# Mutating a Minibinder Against a DUF5666 Domain-Containing Protein

The target was a DUF5666 domain-containing protein from an unclassified Anaeromyxobacter.

Target sequence: MKRTRTLTLLATLLTAPAAAAHEQGGRAMGVVESVTAQQLVVKTADGHSVAFTVTPETRFFRGEKPARREDVQVGQRAVIRGTHVGERLRADTVKLGAEKAPR

Starting binder sequence: SALRREIRQFDRRLFGSLDELMREFAELRASGGSRRRKRRRRRELNRRYQEAFDDADRFIERVERKRAALAAAAQ

Here is the predicted structure of the unmutated complex.
């Protein structure tokens, strides 16, 4: 039994709107938990993980300046707006907080 | 520009609120208070979380309108 927790989190996000109250309306804010070319996962303020599909239309910003997916790092604050596309959340806009600071 | 300054200021407030909420949720999880009191506090924090999103959505819409108006004026 490997990746059971990961699968449970994904199922929770797809099947439990109340458990994902902080993604209501396809929105989430918190800390970046993981990021790949196709997916961005944010741990919300109350500790829930919300997964977004990253697409070529996804826009990234830091402050007033555009950013790129490659600028996203685990541990950064992020505010994400998305759209439900079927059972998935697609990331539309990703606002990144301050750059990762060693201290 | 004035619009860029407004965006920077809003971002600072938004992420400051997020930091506060994360701190308060962590403190709530660690607290030893009654379940009823903790549940009531959690509802309050969740309300503030959703309000921050609503404020952010309204701000984004306002920025989009200003950007479009500036683009049209510059034609």
């Amino acid at each position: 039994m490997k990746r059971t927790r990961t699968l449970t989190l994904l199922a929770t996000l797809l099947t439990a709107p109340a458990a994902a109250a902080h993604e209501q309306g396809g929105r989430a804010m918190g800390v970046v938990e993981s990021v790949t070319a196709q997916q961005l996962v944010v741990k919300t303020a109350d500790g829930h993980s919300v997964a977004f599909t990253v697409t070529p239309e996804t826009r990234f910003f830091r402050g007033e300046k555009p950013a790129r997916r490659e600028d996203v790092q685990v541990g950064q604050r992020a505010v994400i707006r998305g759209t439900h596309v079927g059972e998935r959340l697609r990331a539309d806009t990703v606002k990144l907080g301050a750059e990762k600071a060693p201290r | 520009s004035a619009l860029r300054r407004e965006i920077r200021q809003f971002d600072r407030r938004l992420f400051g609120s997020l930091d506060e909420l994360m701190r308060e949720f962590a403190e709530l999880r660690a607290s030893g208070g009654s379940r009823r009191r903790k549940r009531r506090r959690r509802r309050e924090l969740n309300r503030r979380y959703q309000e921050a999103f609503d404020d952010a959505d309204r701000f984004i819409e306002r920025v989009e309108r200003k950007r479009a108006a500036l683009a049209a004026a510059a034609q």

All structures and changes in binding were predicted by computer, not measured in the laboratory.

## Leu21 to Glu

Leu21, in the binder's first helix, grazed target Met29 and Ala45. On this prediction, mutating it to Glu would make binding weaker, so the starting design remained the parent. Glu21 rested against target Ala45, but binder Tyr49 lost its contact there. A charge was probably unwelcome beside these nonpolar side chains.

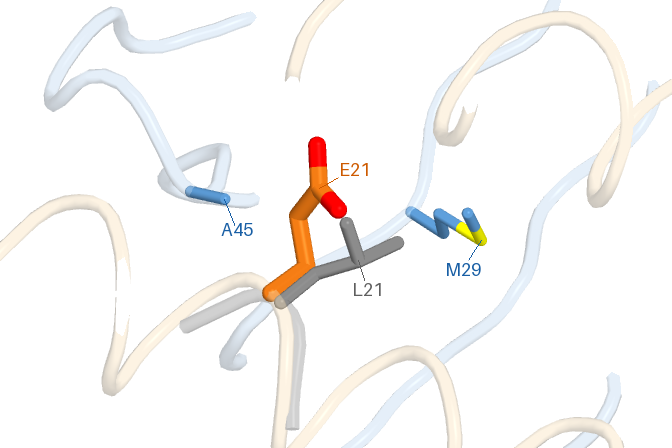
Leu21 to Glu, with the old side chain in gray, the new one in orange, and target Met29 and Ala45 in blue. Dashes in these pictures mark polar contacts in a single prediction; the text goes by what most predictions agree on, which may be fewer bonds.

## Phe15 to Gln and Met22 to Ile

In the first helix, Phe15 lay against target Arg77, Ala78, Val79, Lys95, Leu96 and Gly97, and Met22 against target Val31, Ala45 and Arg77. According to the model, changing them to Gln and Ile, respectively, likely diminished binding greatly, and the parent was retained. The binder adopted a different pose, with Gln15 hydrogen bonding to target Lys95 and the Ile80 backbone, and Ile22 meeting target Phe61 and Lys95. This mutant could not separate the two mutations' effects.

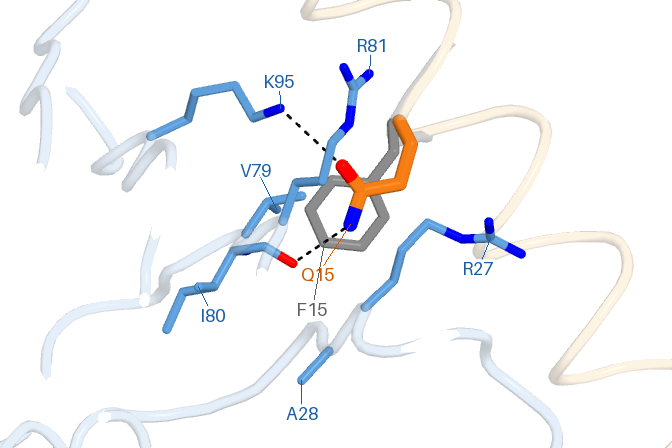
Phe15 to Gln, with the old binder laid onto the new pose, near target Arg27, Val79, Ile80 and Lys95.

## Phe15 to Gln

Binder Phe15, which spanned two target strands, was next changed to Gln alone. With this mutation, engagement with the target was expected to be severely impaired, and it was discarded. The pose again shifted, leaving Gln15 against target Arg27 and Val79. The broad aromatic ring apparently anchored the binder as a flexible amide could not.

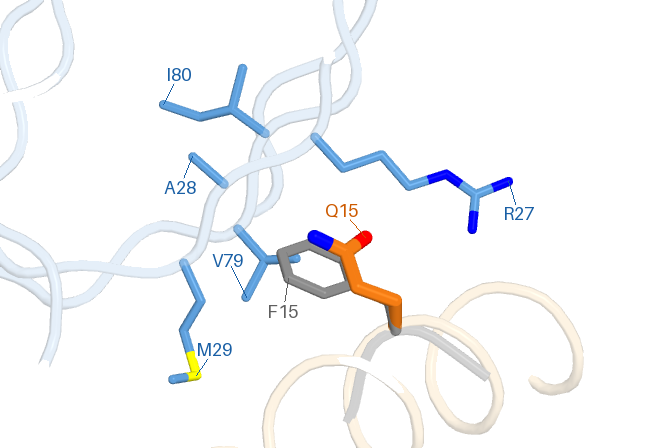
Phe15 to Gln, with the old binder laid onto the new pose, near target Arg27, Met29 and Val79.

## Asp11 to Glu

Asp11, in the first helix, formed a salt bridge with target Lys95 and a hydrogen bond to the target Gly63 backbone. As predicted here, lengthening it to Glu would make binding much weaker, so the parent stood. Glu11 made neither interaction and only brushed target Gly63 and Ala98. Negative charge alone seemed insufficient.

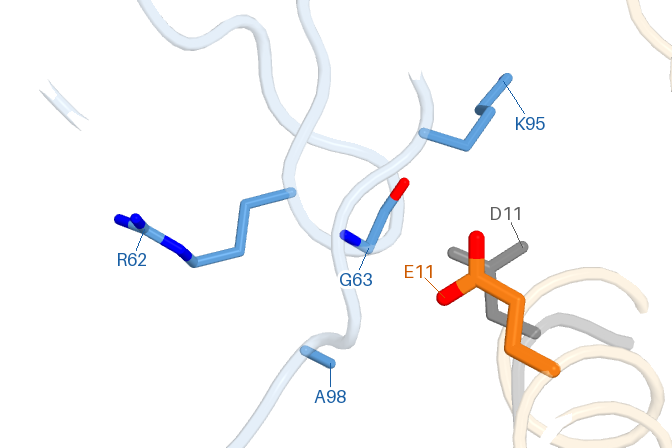
Asp11 to Glu, near target Gly63, Lys95 and Ala98.

## Leu18 to Phe

Leu18, in the first helix, touched target Met29, Gly30 and Arg77. The model indicated that Phe here likely diminished binding sharply, and Leu was kept. The ring preserved those contacts and added target Val31, while binder Phe53 lost target Val79. Extra bulk may have disturbed the fit, although the contacts did not explain so large a penalty.

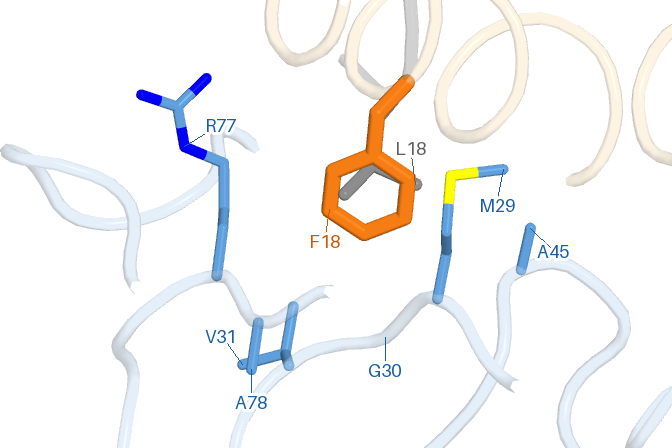
Leu18 to Phe, near target Met29, Gly30, Val31 and Arg77.

## Asp11 to Thr

Binder Asp11, the partner of target Lys95 and Gly63, was replaced with Thr. Engagement was predicted to be greatly impaired, and the parent stayed unchanged. Thr11 made only a glancing contact with target Gly63. The position appeared to need a carboxylate held at a particular distance from the helix.

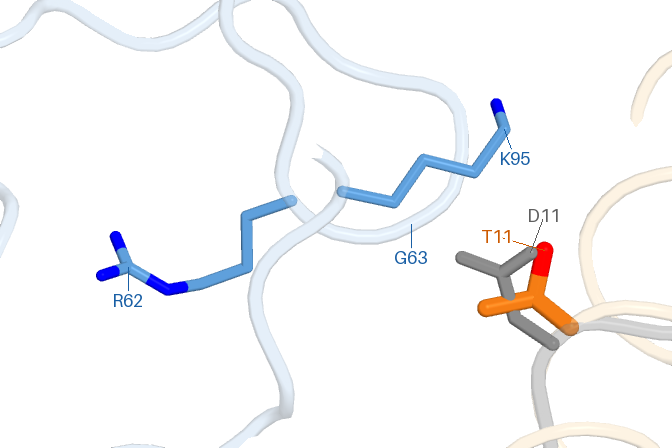
Asp11 to Thr, near target Arg62, Gly63 and Lys95.

## Ala56 to Asn

Ala56, in the binder's second helix, had no consistent contact with the target. On this prediction, Asn would make binding stronger, and the mutant became the parent. Asn56 hydrogen bonded to target Lys95, while binder Gln50 gained contact with target Gln24 and binder Phe53 left target Val79. The amide probably helped by reaching a polar partner unavailable to Ala.

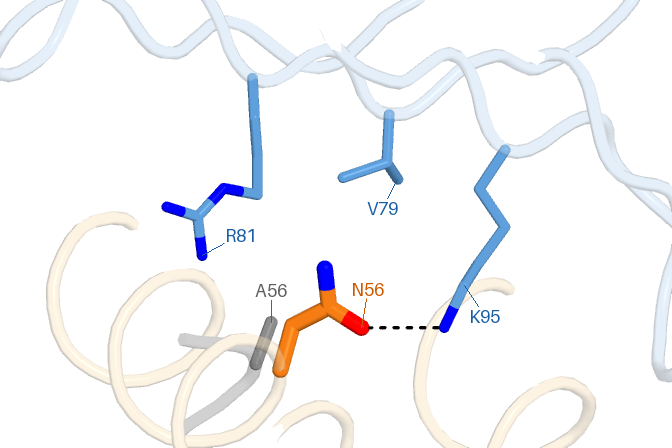
Ala56 to Asn, near target Val79, Arg81 and Lys95.

## Asp11 to Glu alongside Asn56

In the new parent, binder Asp11 still formed its salt bridge with target Lys95. By the model's account, Glu likely diminished binding here too, and Asp was retained. This time Glu11 kept the bridge and hydrogen bonded to the target Gly63 backbone, but binder Met22 and Gln50 lost target Arg77 and Gln24, respectively. Accommodating the longer side chain may have cost contacts elsewhere.

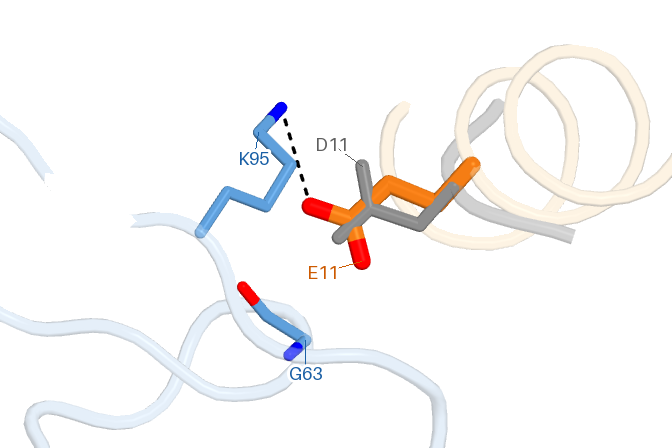
Asp11 to Glu, near target Gly63 and Lys95.

## Arg4 to Lys and Asn46 to Met

Arg4, in the first helix, lay against target Glu64, and Asn46, in the second, skimmed target Asp46. With Lys4 and Met46 in their places, engagement was expected to be enhanced, and both were carried forward. Lys4 kept the same partner, Met46 settled against target Asp46, and binder Arg42 gained a salt bridge to that aspartate. Closer contact with this target loop offered a plausible reason, but neither mutation could be credited alone.

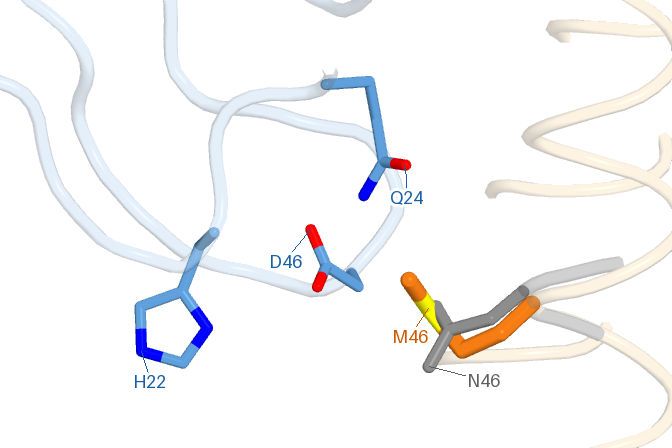
Asn46 to Met, near target His22, Gln24 and Asp46.

## Phe53 to Ala

Phe53, in the second helix, covered target Gln24, Arg27, Ala28 and Met29. The prediction was that trimming it to Ala would make binding stronger, and this mutant became the parent. Ala53 still touched target Arg27 and Met29. Binder Gln50 gained hydrogen bonds to target Arg27 and the Ala21 backbone, and binder Ile60 reached target Thr93. Removing the ring may have let the helix seat more closely.

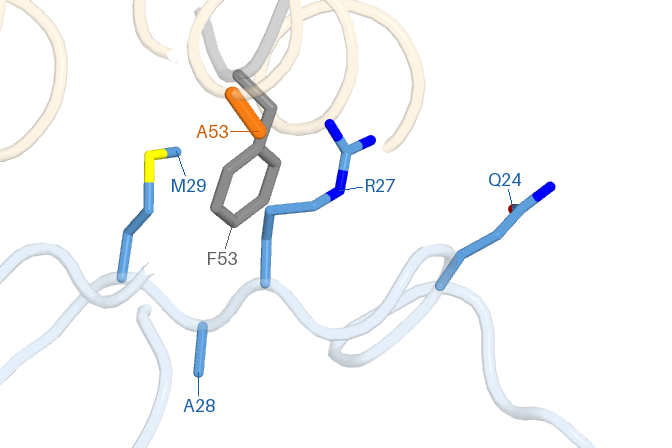
Phe53 to Ala, near target Gln24, Arg27, Ala28 and Met29.

## Ala53 to Leu

Binder Ala53, against target Arg27 and Met29, was then enlarged to Leu. The model suggested that this likely had little effect on binding, so Ala stayed. Leu53 added contact with target Gln24 and a backbone hydrogen bond to target Arg27, but the recent gains at binder Gln50 and Ile60 disappeared. These changes may have roughly cancelled.

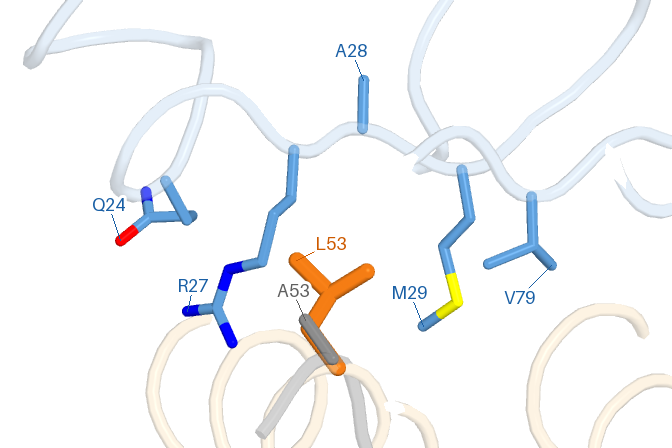
Ala53 to Leu, near target Gln24, Arg27 and Met29.

## Arg42 to Met

Arg42, in the second helix, formed a salt bridge with target Asp46. With Met there, engagement was predicted to be preserved, and the parent was kept. Met42 had no persistent target contact, and the salt bridge from binder Glu64 to target Arg59 also vanished. Such pairs may have contributed little, as is common where water competes for the charges.

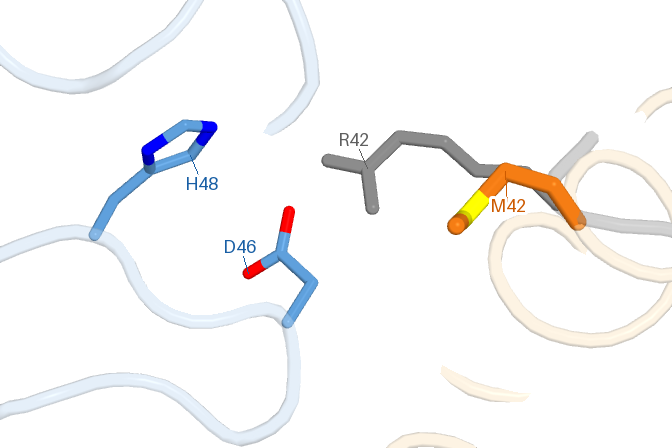
Arg42 to Met, near target Asp46 and His48.

## Lys4 to Arg

Binder Lys4 rested against target Glu64. On this prediction, restoring Arg would leave binding about the same, and Lys remained. Arg4 made the same contact, so either long basic residue seemed suitable. The reversal also pointed to Asn46 to Met as the useful half of the earlier pair.

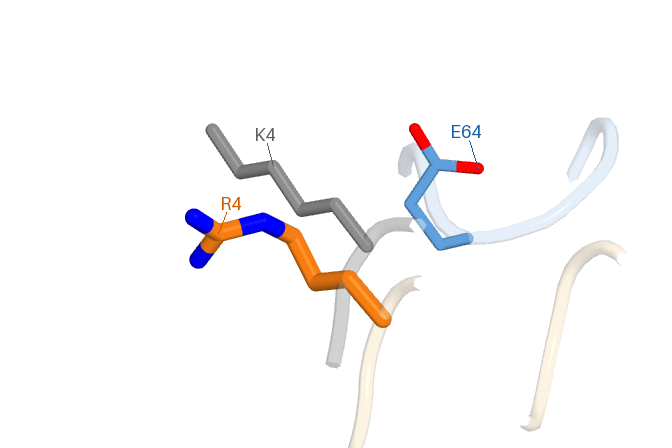
Lys4 to Arg, near target Glu64.

## Asp11 to Asn and Phe15 to Tyr

Binder Asp11 paired with target Lys95, while binder Phe15 covered the patch around target Val79 and Lys95. According to the model, introducing Asn11 and Tyr15 together likely diminished binding, and neither was adopted. Asn11 replaced the salt bridge with a hydrogen bond. Tyr15 hydrogen bonded to the backbone of target Lys95 and Leu96 but no longer packed against Ala78 or Lys95. Lost charge, altered ring packing or both could have been responsible.

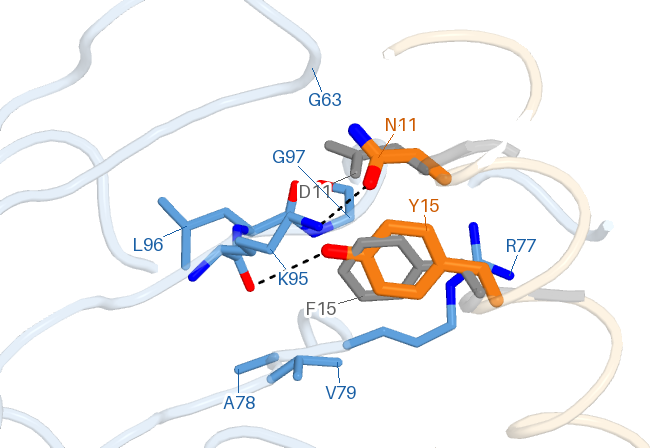
Asp11 to Asn and Phe15 to Tyr, near target Gly63, Arg77, Val79, Lys95 and Leu96.

## Leu14 to Phe

Leu14, in the first helix, touched target Val79. If the binder took on Phe here, its engagement was expected to be impaired, so Leu was retained. Phe14 additionally reached target Met29, but binder Ala52, Asn56 and Ile60 lost packing against target Met29, Lys95 and Thr93, respectively. The larger ring may have nudged the second helix away.

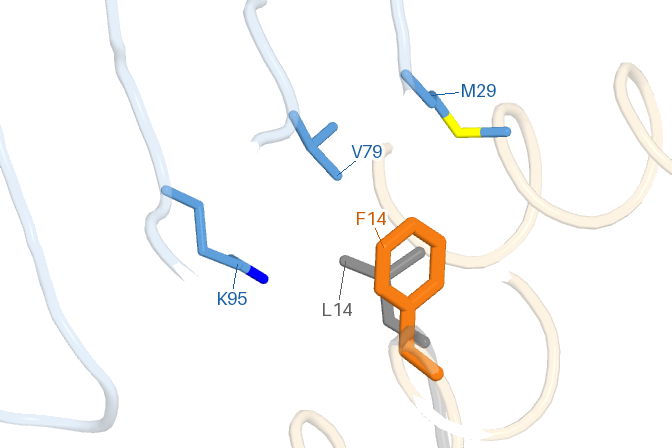
Leu14 to Phe, near target Met29, Val79 and Lys95.

## Met46 to Val

Binder Met46 contacted target loop residues Ala21, His22 and Asp46. As modelled, Val would make binding essentially no different, and Met stayed. Val46 touched only target Ala21, suggesting that the full reach of Met was dispensable.

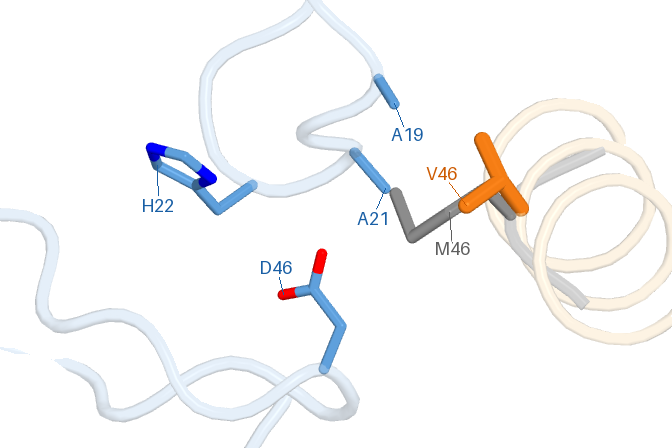
Met46 to Val, near target Ala21, His22 and Asp46.

## The resulting design

The best design carried Arg4 to Lys, Asn46 to Met, Phe53 to Ala and Ala56 to Asn. Its predicted binding was far better than that of the starting design, and its interface was modelled with confidence.

Final binder sequence: SALKREIRQFDRRLFGSLDELMREFAELRASGGSRRRKRRRRRELMRRYQEAADDNDRFIERVERKRAALAAAAQ

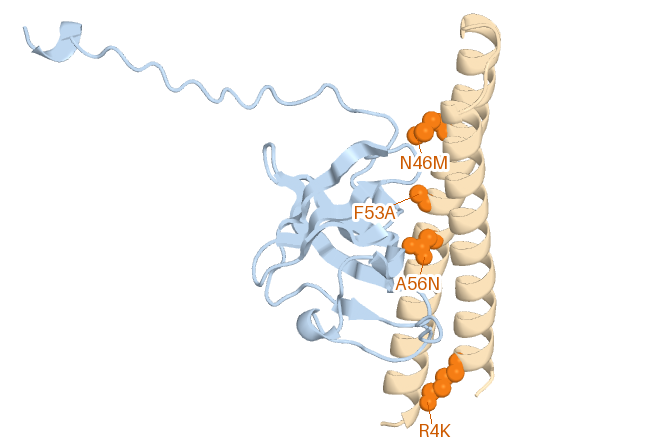
The whole final complex, with the target in pale blue, the binder in pale orange and the mutated side chains as orange spheres.

## What the predictions favored

On the binder's first helix, the predictions favored an aromatic Phe15 across the target strands bearing Val79 and Lys95, a short acidic Asp11 paired with target Lys95, and aliphatic Leu14 and Leu18 against target Val79 and Met29.

On the second helix, they favored Ala or Leu over Phe at position 53, a polar Asn56 directed at target Lys95, and nonpolar Met or Val at position 46. Binder Asp19, Asp54 and Asp57 paired with target arginines, and binder Tyr49 lay against target Met29 and Ala45, although these positions were never varied. Binder positions 4 and 42 tolerated the alternatives tried.

The binder changes to avoid, on these predictions, were replacing Asp11, removing the ring at position 15, placing Phe at position 14 or 18, and introducing a negative charge at position 21. This target appeared to reward side chains that let both helices fit together more than those that merely added contacts of their own.